User: This antibody Fv is designed against a bacterial PRC-barrel domain-containing protein.

Target: MRFCDLARKEVINVNDCKCLGNVRDLDFDECDGCIKALIVPGPAKWMGCMGREFEVFIPWCRIVKIGPDIILVDIDEKEAKHKVK

Starting design: VH: QVQLVQSGAEVKKPGASVKVSCKASGYTFTDFPIHWVRQAPGQGLEWMGYISKDGGHQSYHQNFKDRVTMTRDTSISTAYMELSRLRSDDTAVYYCARDGVIDGEDLGLGIWGQGTTVTVSS VL: DIVMSQSPSSLSASVGDRVTITCKSSQSGSLSKYVSKYVAWYQQKPGKSPKLLIYWVSNRASGVPDRFSGSGSGTDFTLTISSLQPEDFATYYCQQDLANLTFGQGTKLEIK

Predicted starting complex, target first:
Amino acid sequence: MRFCDLARKEVINVNDCKCLGNVRDLDFDECDGCIKALIVPGPAKWMGCMGREFEVFIPWCRIVKIGPDIILVDIDEKEAKHKVK
Amino acid sequence: QVQLVQSGAEVKKPGASVKVSCKASGYTFTDFPIHWVRQAPGQGLEWMGYISKDGGHQSYHQNFKDRVTMTRDTSISTAYMELSRLRSDDTAVYYCARDGVIDGEDLGLGIWGQGTTVTVSS
Amino acid sequence: DIVMSQSPSSLSASVGDRVTITCKSSQSGSLSKYVSKYVAWYQQKPGKSPKLLIYWVSNRASGVPDRFSGSGSGTDFTLTISSLQPEDFATYYCQQDLANLTFGQGTKLEIK
């Protein structure tokens, strides 16, 4: 599977069935190349003229399923939000 | 061959606890979550909850949250479900099931244990 | 919680018949948009574990004969058996595979 195929899938949180958007970045382990997390950007800040206030960090172990069109995850959105520098 | 083998039948008194084991073989245990489903005699299927691939997260149905604990031991490829403060209406067959995770696999509960009958009687 | 309601509760049919079992999800606000994509169907014979037939509305599980098909959208979902075989007499359950999982009450399919 290529990253662009993964990025086309919608990320759905099973806890509230809310669409979190699409994967835009990965966190991976440099030693073995394993994916540690999927990263979904939060909404644009400053009316869309500056980057993002936060991003949603989804650890690999919290992925429930990777389907043809969606990625199901089981996260607490409040805990998964990480501020962007 | 992928399979889940559960522990044997149990007879318990009200107020006791039961711990059902579910031993996996034929696949990488830590790649898949495990769900628990029960079925009372003559009744339908009732989802109880699941435990994540690494055992770090559990999600329980509201009807069981206060009484159920799901764990897994990766060293022996075994998942556990413990139900406490048993009542007569907890008499059921308890199933473990492996959920599918990745596209190209069946993305539902495709592998089931044989079931464990738990009888709660005074 | 999403409630899955199956109909009929029981059904008698003959070998070779086309059989249709329906399942309806409860209506709920923001959840209804995604419920239409995450329905599974299971077959269970007496004394046996359930067997996955269909996942995510219309995808046949591995090893399931092509006479089994699933369809649906919105809140209405259907399992169809195009030409009933003797081994298909069983109880069938739909299942919502999103949020906290719920099963329908079951539909018992009996011979004639």

How does it sit?

Reply: All structures and binding effects here are computed, not measured. With each chain numbered sequentially, heavy CDR2 lies against target Trp60, Cys61, Arg62 and Asp74. Heavy Asp99 and light Asp97 form salt bridges with target Lys65, while the heavy CDR3 backbone pairs with target Ile66. The light chain covers a largely hydrophobic patch including target Ile12, Cys17 and Ile70. This design is the template until a candidate beats it.

User: Heavy I102E and light A99G/N100K replace an isoleucine grazing target Ile66, an alanine backbone-bonded to target Val14, and an asparagine without a steady partner. Candidate and template bind about equally: true or false?

Reply: False; predicted binding is worse, so the template stays. The candidate cannot be placed reliably, leaving the cause open.

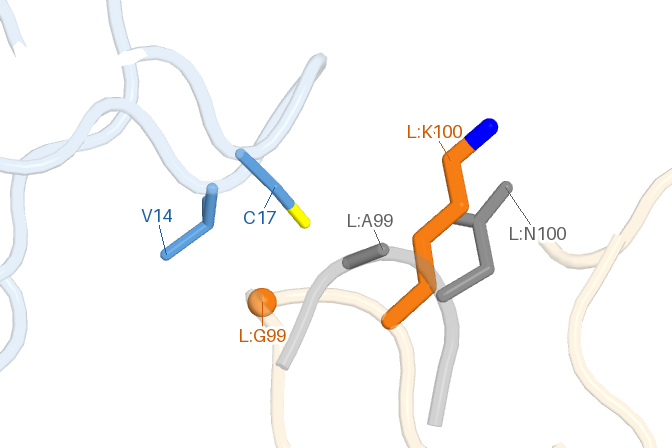
Light A99G/N100K overlaid on the template's pose near target Val14 and Cys17, with old side chains gray, new ones orange and target residues blue. Here and below, any dashes link polar atoms that lie close in one sampled model; the text counts only contacts that most of the models share.

User: Heavy His57 hydrogen-bonds to target Arg62 and Asp74; light Tyr34 and Leu98 meet target Cys17. Is binding lower or higher after heavy H57Y and light Y34I/L98M?

Reply: Lower, as modelled. The pose is uncertain, but tyrosine may be too long to reproduce histidine's hydrogen bonds.

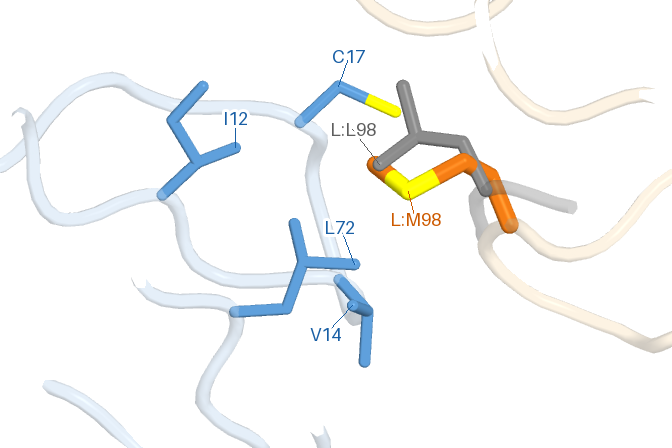
Light L98M near target Ile12, Val14, Cys17 and Leu72.

User: Heavy S52G/H57D/L107D changes that histidine, a serine brushing target Cys61 and a leucine against target Lys65. Tell me if it compromises binding.

Reply: Yes, predicted binding is severely compromised. No dependable structure emerges, though aspartate at heavy 57 could repel target Asp74.

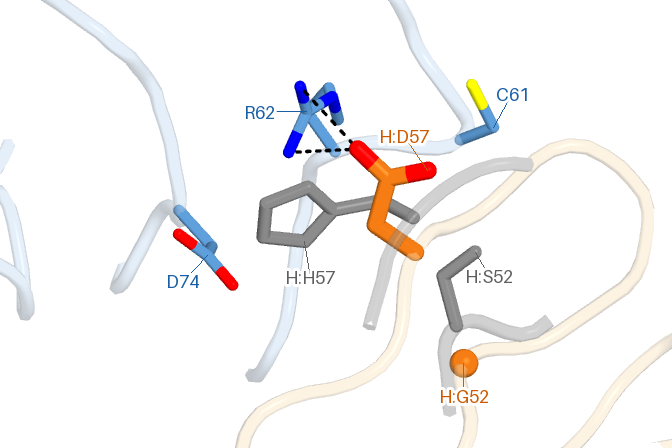
Heavy S52G/H57D near target Cys61, Arg62 and Asp74.

User: Heavy Lys53 bonds to target Trp60's backbone and touches target Cys61; light Tyr34 rests on target Ile12, Cys17 and Cys19. Does the antibody bind better with heavy K53R and light Y34R?

Reply: Yes, it is predicted to, and this becomes the template. Heavy Arg53 keeps the backbone bond. Light Arg34 still meets target Ile12 and Cys19 and adds a salt bridge to target Glu10. Arginine's long stem and charged tip plausibly suit this acid-edged hydrophobic patch, although neither substitution is tested alone.

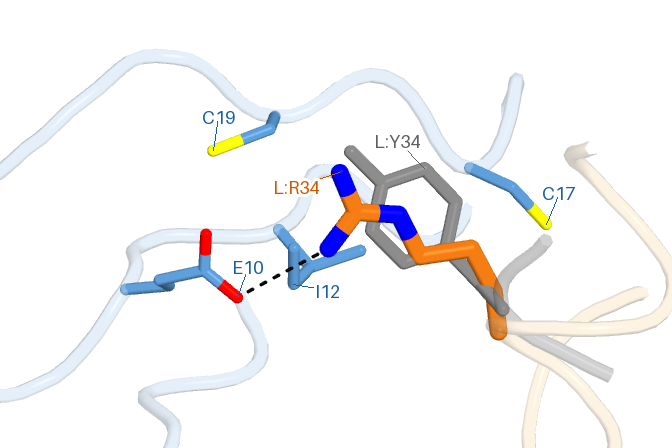
Light Y34R with target Glu10, Ile12, Cys17 and Cys19.

User: Light R34H/D97Y/A99I replaces partners of target Glu10 and Lys65, plus an alanine now skimming target Val14. Should it go into affinity maturation?

Reply: No; it seems to undermine modelled binding badly. The geometry is unresolved, but losing those salt bridges is a likely cost.

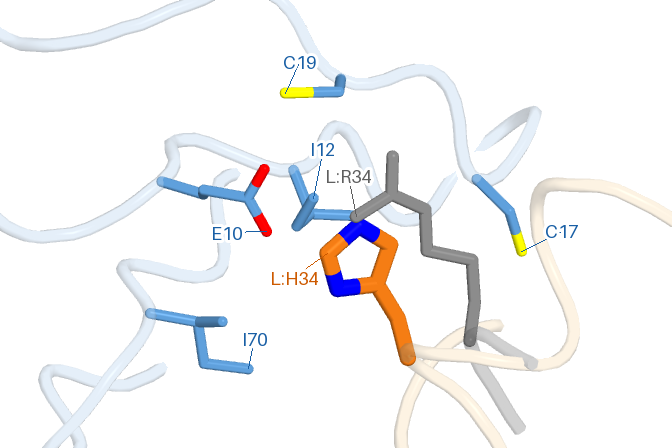
Light R34H overlaid on the template's pose near target Glu10 and Ile12.

User: Heavy R53K/H57F/V101D alters residues hydrogen-bonded to target Trp60, Arg62, Asp74 and Ile66. Classify it as affinity-enhancing, affinity-reducing or neutral.

Reply: Strongly affinity-reducing, by prediction, with no trustworthy pose. Phenylalanine lacks histidine's hydrogen-bonding nitrogens, which may contribute.

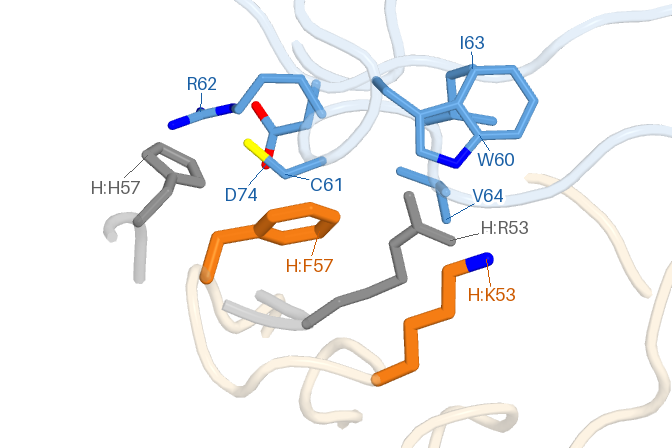
Heavy R53K/H57F near target Trp60, Arg62 and Asp74.

User: Heavy Tyr50 bonds to target Asp74, heavy Gly100 grazes target Lys65, and heavy Asp103 pairs backbones with target Ile66. Heavy Y50R/G100Y/D103Y leaves binding about equal: true or false?

Reply: False; it is expected to bind worse. Its placement is unclear, but the added rings might crowd heavy CDR3 against the target.

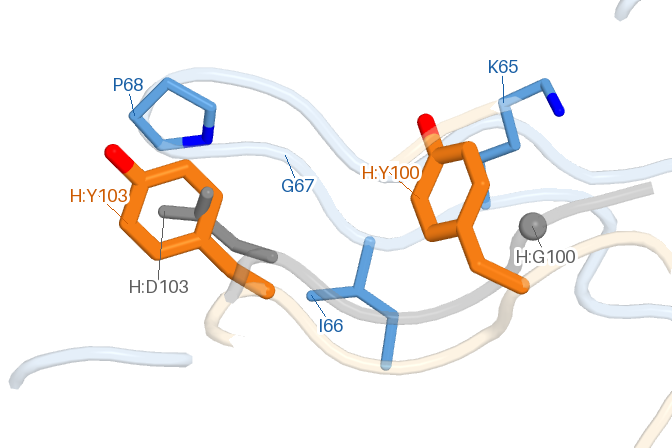
Heavy G100Y/D103Y beside target Lys65 through Pro68.

User: Heavy Asp99 pairs with target Lys65, while light Ser30 and Val35 lack stable contacts. Is binding lower or higher after heavy D99E and light S30D/V35L?

Reply: Higher in the prediction, making this the template. Heavy Glu99 keeps the salt bridge, light Leu35 brushes target Ile12 and Ile70, and light Asp30 stays free. The pose shifts: heavy Val101 and Asp103 lose their backbone bonds to target Ile66, while heavy Glu105 gains a salt bridge to target Lys9 and heavy Tyr50 meets target Val64. Glutamate's extra reach may permit this rearrangement, but its contribution is not isolated.

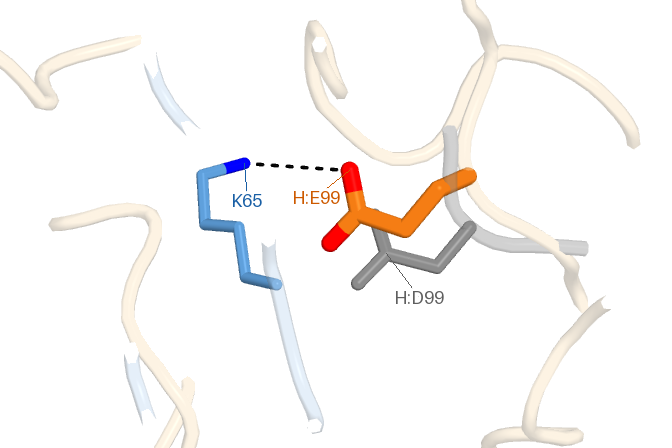
Heavy D99E with target Lys65, the old binder overlaid on the new pose.

User: Heavy Pro33 skims target Ile63 and Val64, light Arg34 pairs with target Glu10, and light Leu98 now touches target Leu72. Tell me if heavy P33E and light R34N/L98Y compromise binding.

Reply: Yes, computed binding falls sharply. No pose is convincing, but short, neutral asparagine cannot preserve the salt bridge, and glutamate may suit those hydrophobic neighbors poorly.

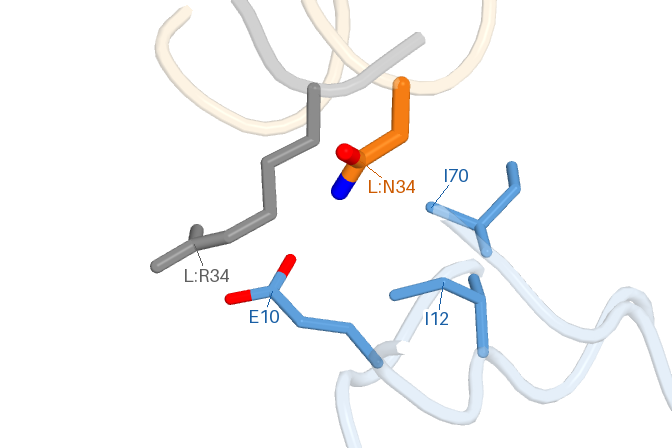
Light R34N near target Glu10, Ile12 and Ile70.

User: Heavy Asp106 hydrogen-bonds to target Ile66, heavy Leu107 grazes target Lys65, and light Ala99 rests on target Val14. Is binding better with heavy D106Y/L107Y and light A99F?

Reply: No, it is predicted to be worse. Heavy Tyr106 keeps the backbone pairing but loses aspartate's side-chain bond, and heavy Tyr107 finds no lasting partner. Light Phe99 spreads across target Ile12, Val14, Cys17 and Leu72, yet this added packing apparently fails to compensate.

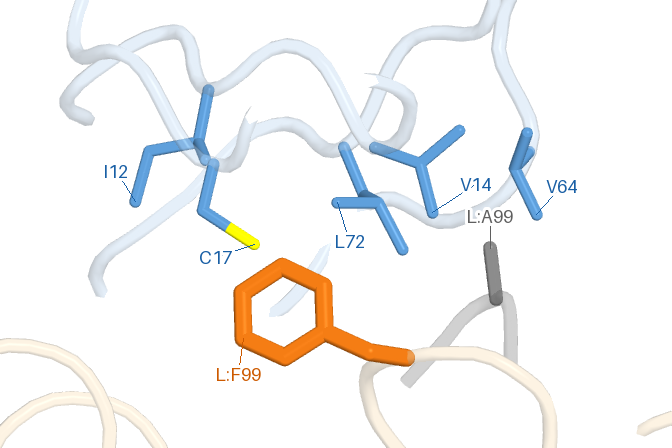
Light A99F among target Ile12, Val14, Cys17 and Leu72.

User: Heavy Arg53 now lies against target Cys61 and bonds to target Ile63's backbone; light Ala99 contacts target Val14. Should heavy R53P and light A99G go forward?

Reply: No; they seem to weaken modelled binding. Heavy Pro53 retains only the target Cys61 contact, and light Gly99 scarcely reaches target Val14. Proline's inability to donate a hydrogen bond may matter.

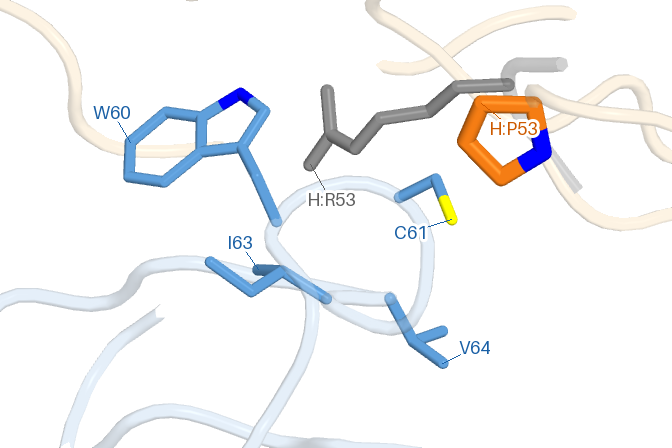
Heavy R53P near target Cys61 and Ile63.

User: Heavy Ser52 and Asp103 lightly touch target Cys61 and Met1, respectively; light Trp56 lies on target Pro68. Classify heavy S52V/D103P with light W56S: enhancing, reducing or neutral?

Reply: Reducing, with a large predicted loss of affinity. Without a reliable structure, removal of the ring against target Pro68 is only a plausible explanation.

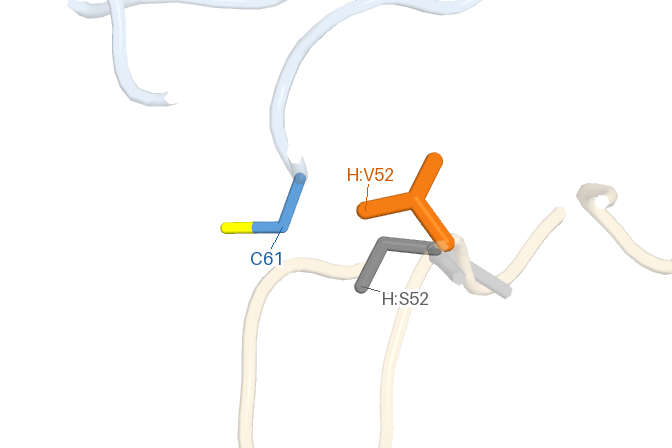
Heavy S52V beside target Cys61.

User: Heavy Gly104 brushes target Met1 and Ile66. Light Tyr38 lines target Lys65 and Gly67 through Ile70, hydrogen-bonding to target Asp69 and Ile70. Heavy G104Y with light Y38S binds about like the template: true or false?

Reply: False; modelled binding is far worse. The arrangement is uncertain, but serine is probably too small to span that turn.

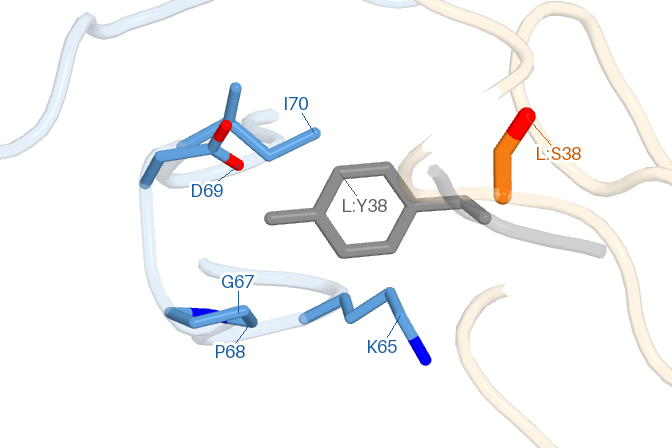
Light Y38S overlaid on the template's pose near target Pro68, Asp69 and Ile70.

User: Heavy Tyr50 contacts target Val64 and Asp74, heavy Leu107 skims target Lys65, and light Leu31 meets target Cys17. Is binding lower or higher after heavy Y50M/L107D and light L31F?

Reply: Much lower, by prediction, with no settled pose. Losing tyrosine's hydroxyl bond to target Asp74 could contribute.

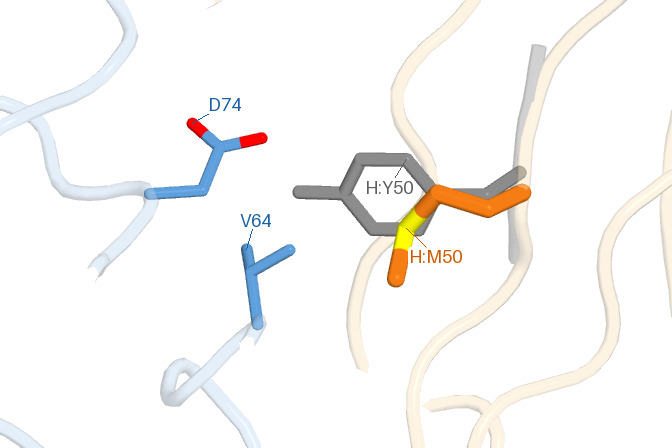
Heavy Y50M near target Val64 and Asp74.

User: Heavy Y50Q/S52M and light Y38T replace both those tyrosines and the serine beside target Cys61. Tell me if binding is compromised.

Reply: Yes, the predicted loss is large. Heavy Gln50 merely grazes target Val64, and light Thr38 holds only target Ile70. Heavy Met52 gains packing against target Arg62 and Val64, apparently too little to replace the tyrosines' rings and hydrogen bonds.

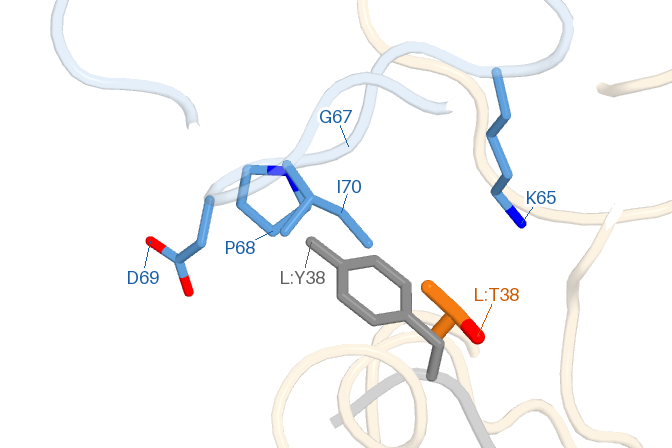
Light Y38T near target Lys65, Asp69 and Ile70.

User: Light Gly29 and Asn100 have no steady partners, and light Ala99 touches target Val14. Does the antibody bind better with light G29D/A99G/N100R?

Reply: Yes, predicted binding improves, and this becomes the template. Light Asp29 and Arg100 make no lasting contact, while light Gly99 skims target Val14 and Leu72. Light Asp97 gains packing against target Lys65, and light Leu98 loses target Leu72. These contacts do not explain the gain, and light A99G also appears in losing candidates.

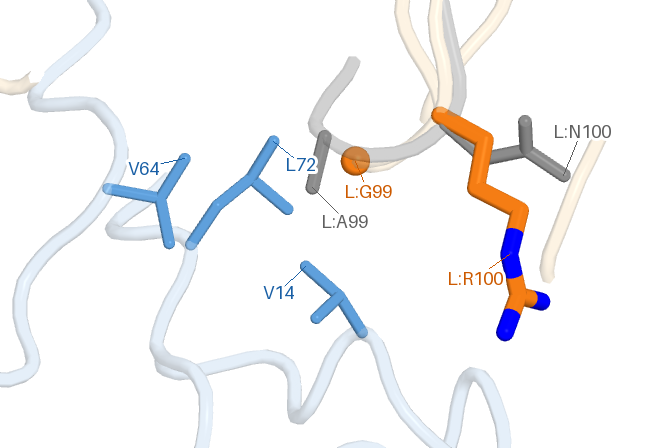
Light A99G/N100R near target Val14, Val64 and Leu72.

User: Which design is best overall, and what does this target want?

Reply: The best carries heavy K53R/D99E and light G29D/S30D/Y34R/V35L/A99G/N100R. It is predicted to bind far better than the start, with moderate confidence in its interface.

Final design: VH: QVQLVQSGAEVKKPGASVKVSCKASGYTFTDFPIHWVRQAPGQGLEWMGYISRDGGHQSYHQNFKDRVTMTRDTSISTAYMELSRLRSDDTAVYYCAREGVIDGEDLGLGIWGQGTTVTVSS VL: DIVMSQSPSSLSASVGDRVTITCKSSQSDDLSKRLSKYVAWYQQKPGKSPKLLIYWVSNRASGVPDRFSGSGSGTDFTLTISSLQPEDFATYYCQQDLGRLTFGQGTKLEIK

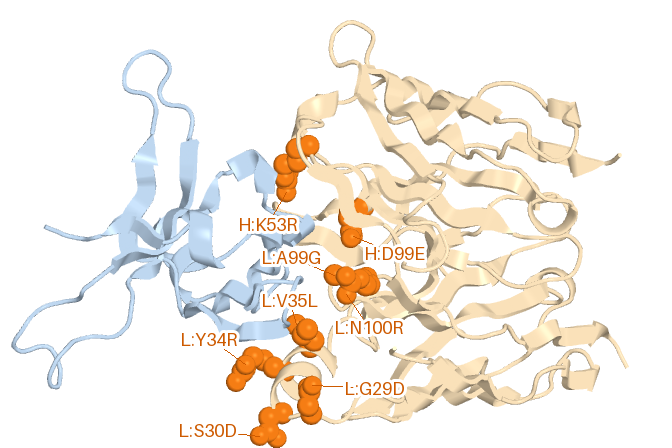
The final complex, with the target pale blue, the binder pale orange and side chains differing from the start as orange spheres.

The predictions favor complementary charges: acids at heavy 99 and light 97 for target Lys65, glutamate at heavy 105 for target Lys9, and arginine at light 34 for target Glu10.

They also favor rings at light Tyr38 and Trp56 around target Pro68, and hydrogen-bonding rings at heavy Tyr50 and His57 for target Asp74. Heavy Arg53 and Asp106 supply side-chain bonds to the target's backbone at Ile63 and Ile66.

They disfavor removing those charges, shrinking those rings, replacing heavy His57 or adding tyrosines to heavy CDR3. Because every candidate combines substitutions, each single-position preference remains an inference.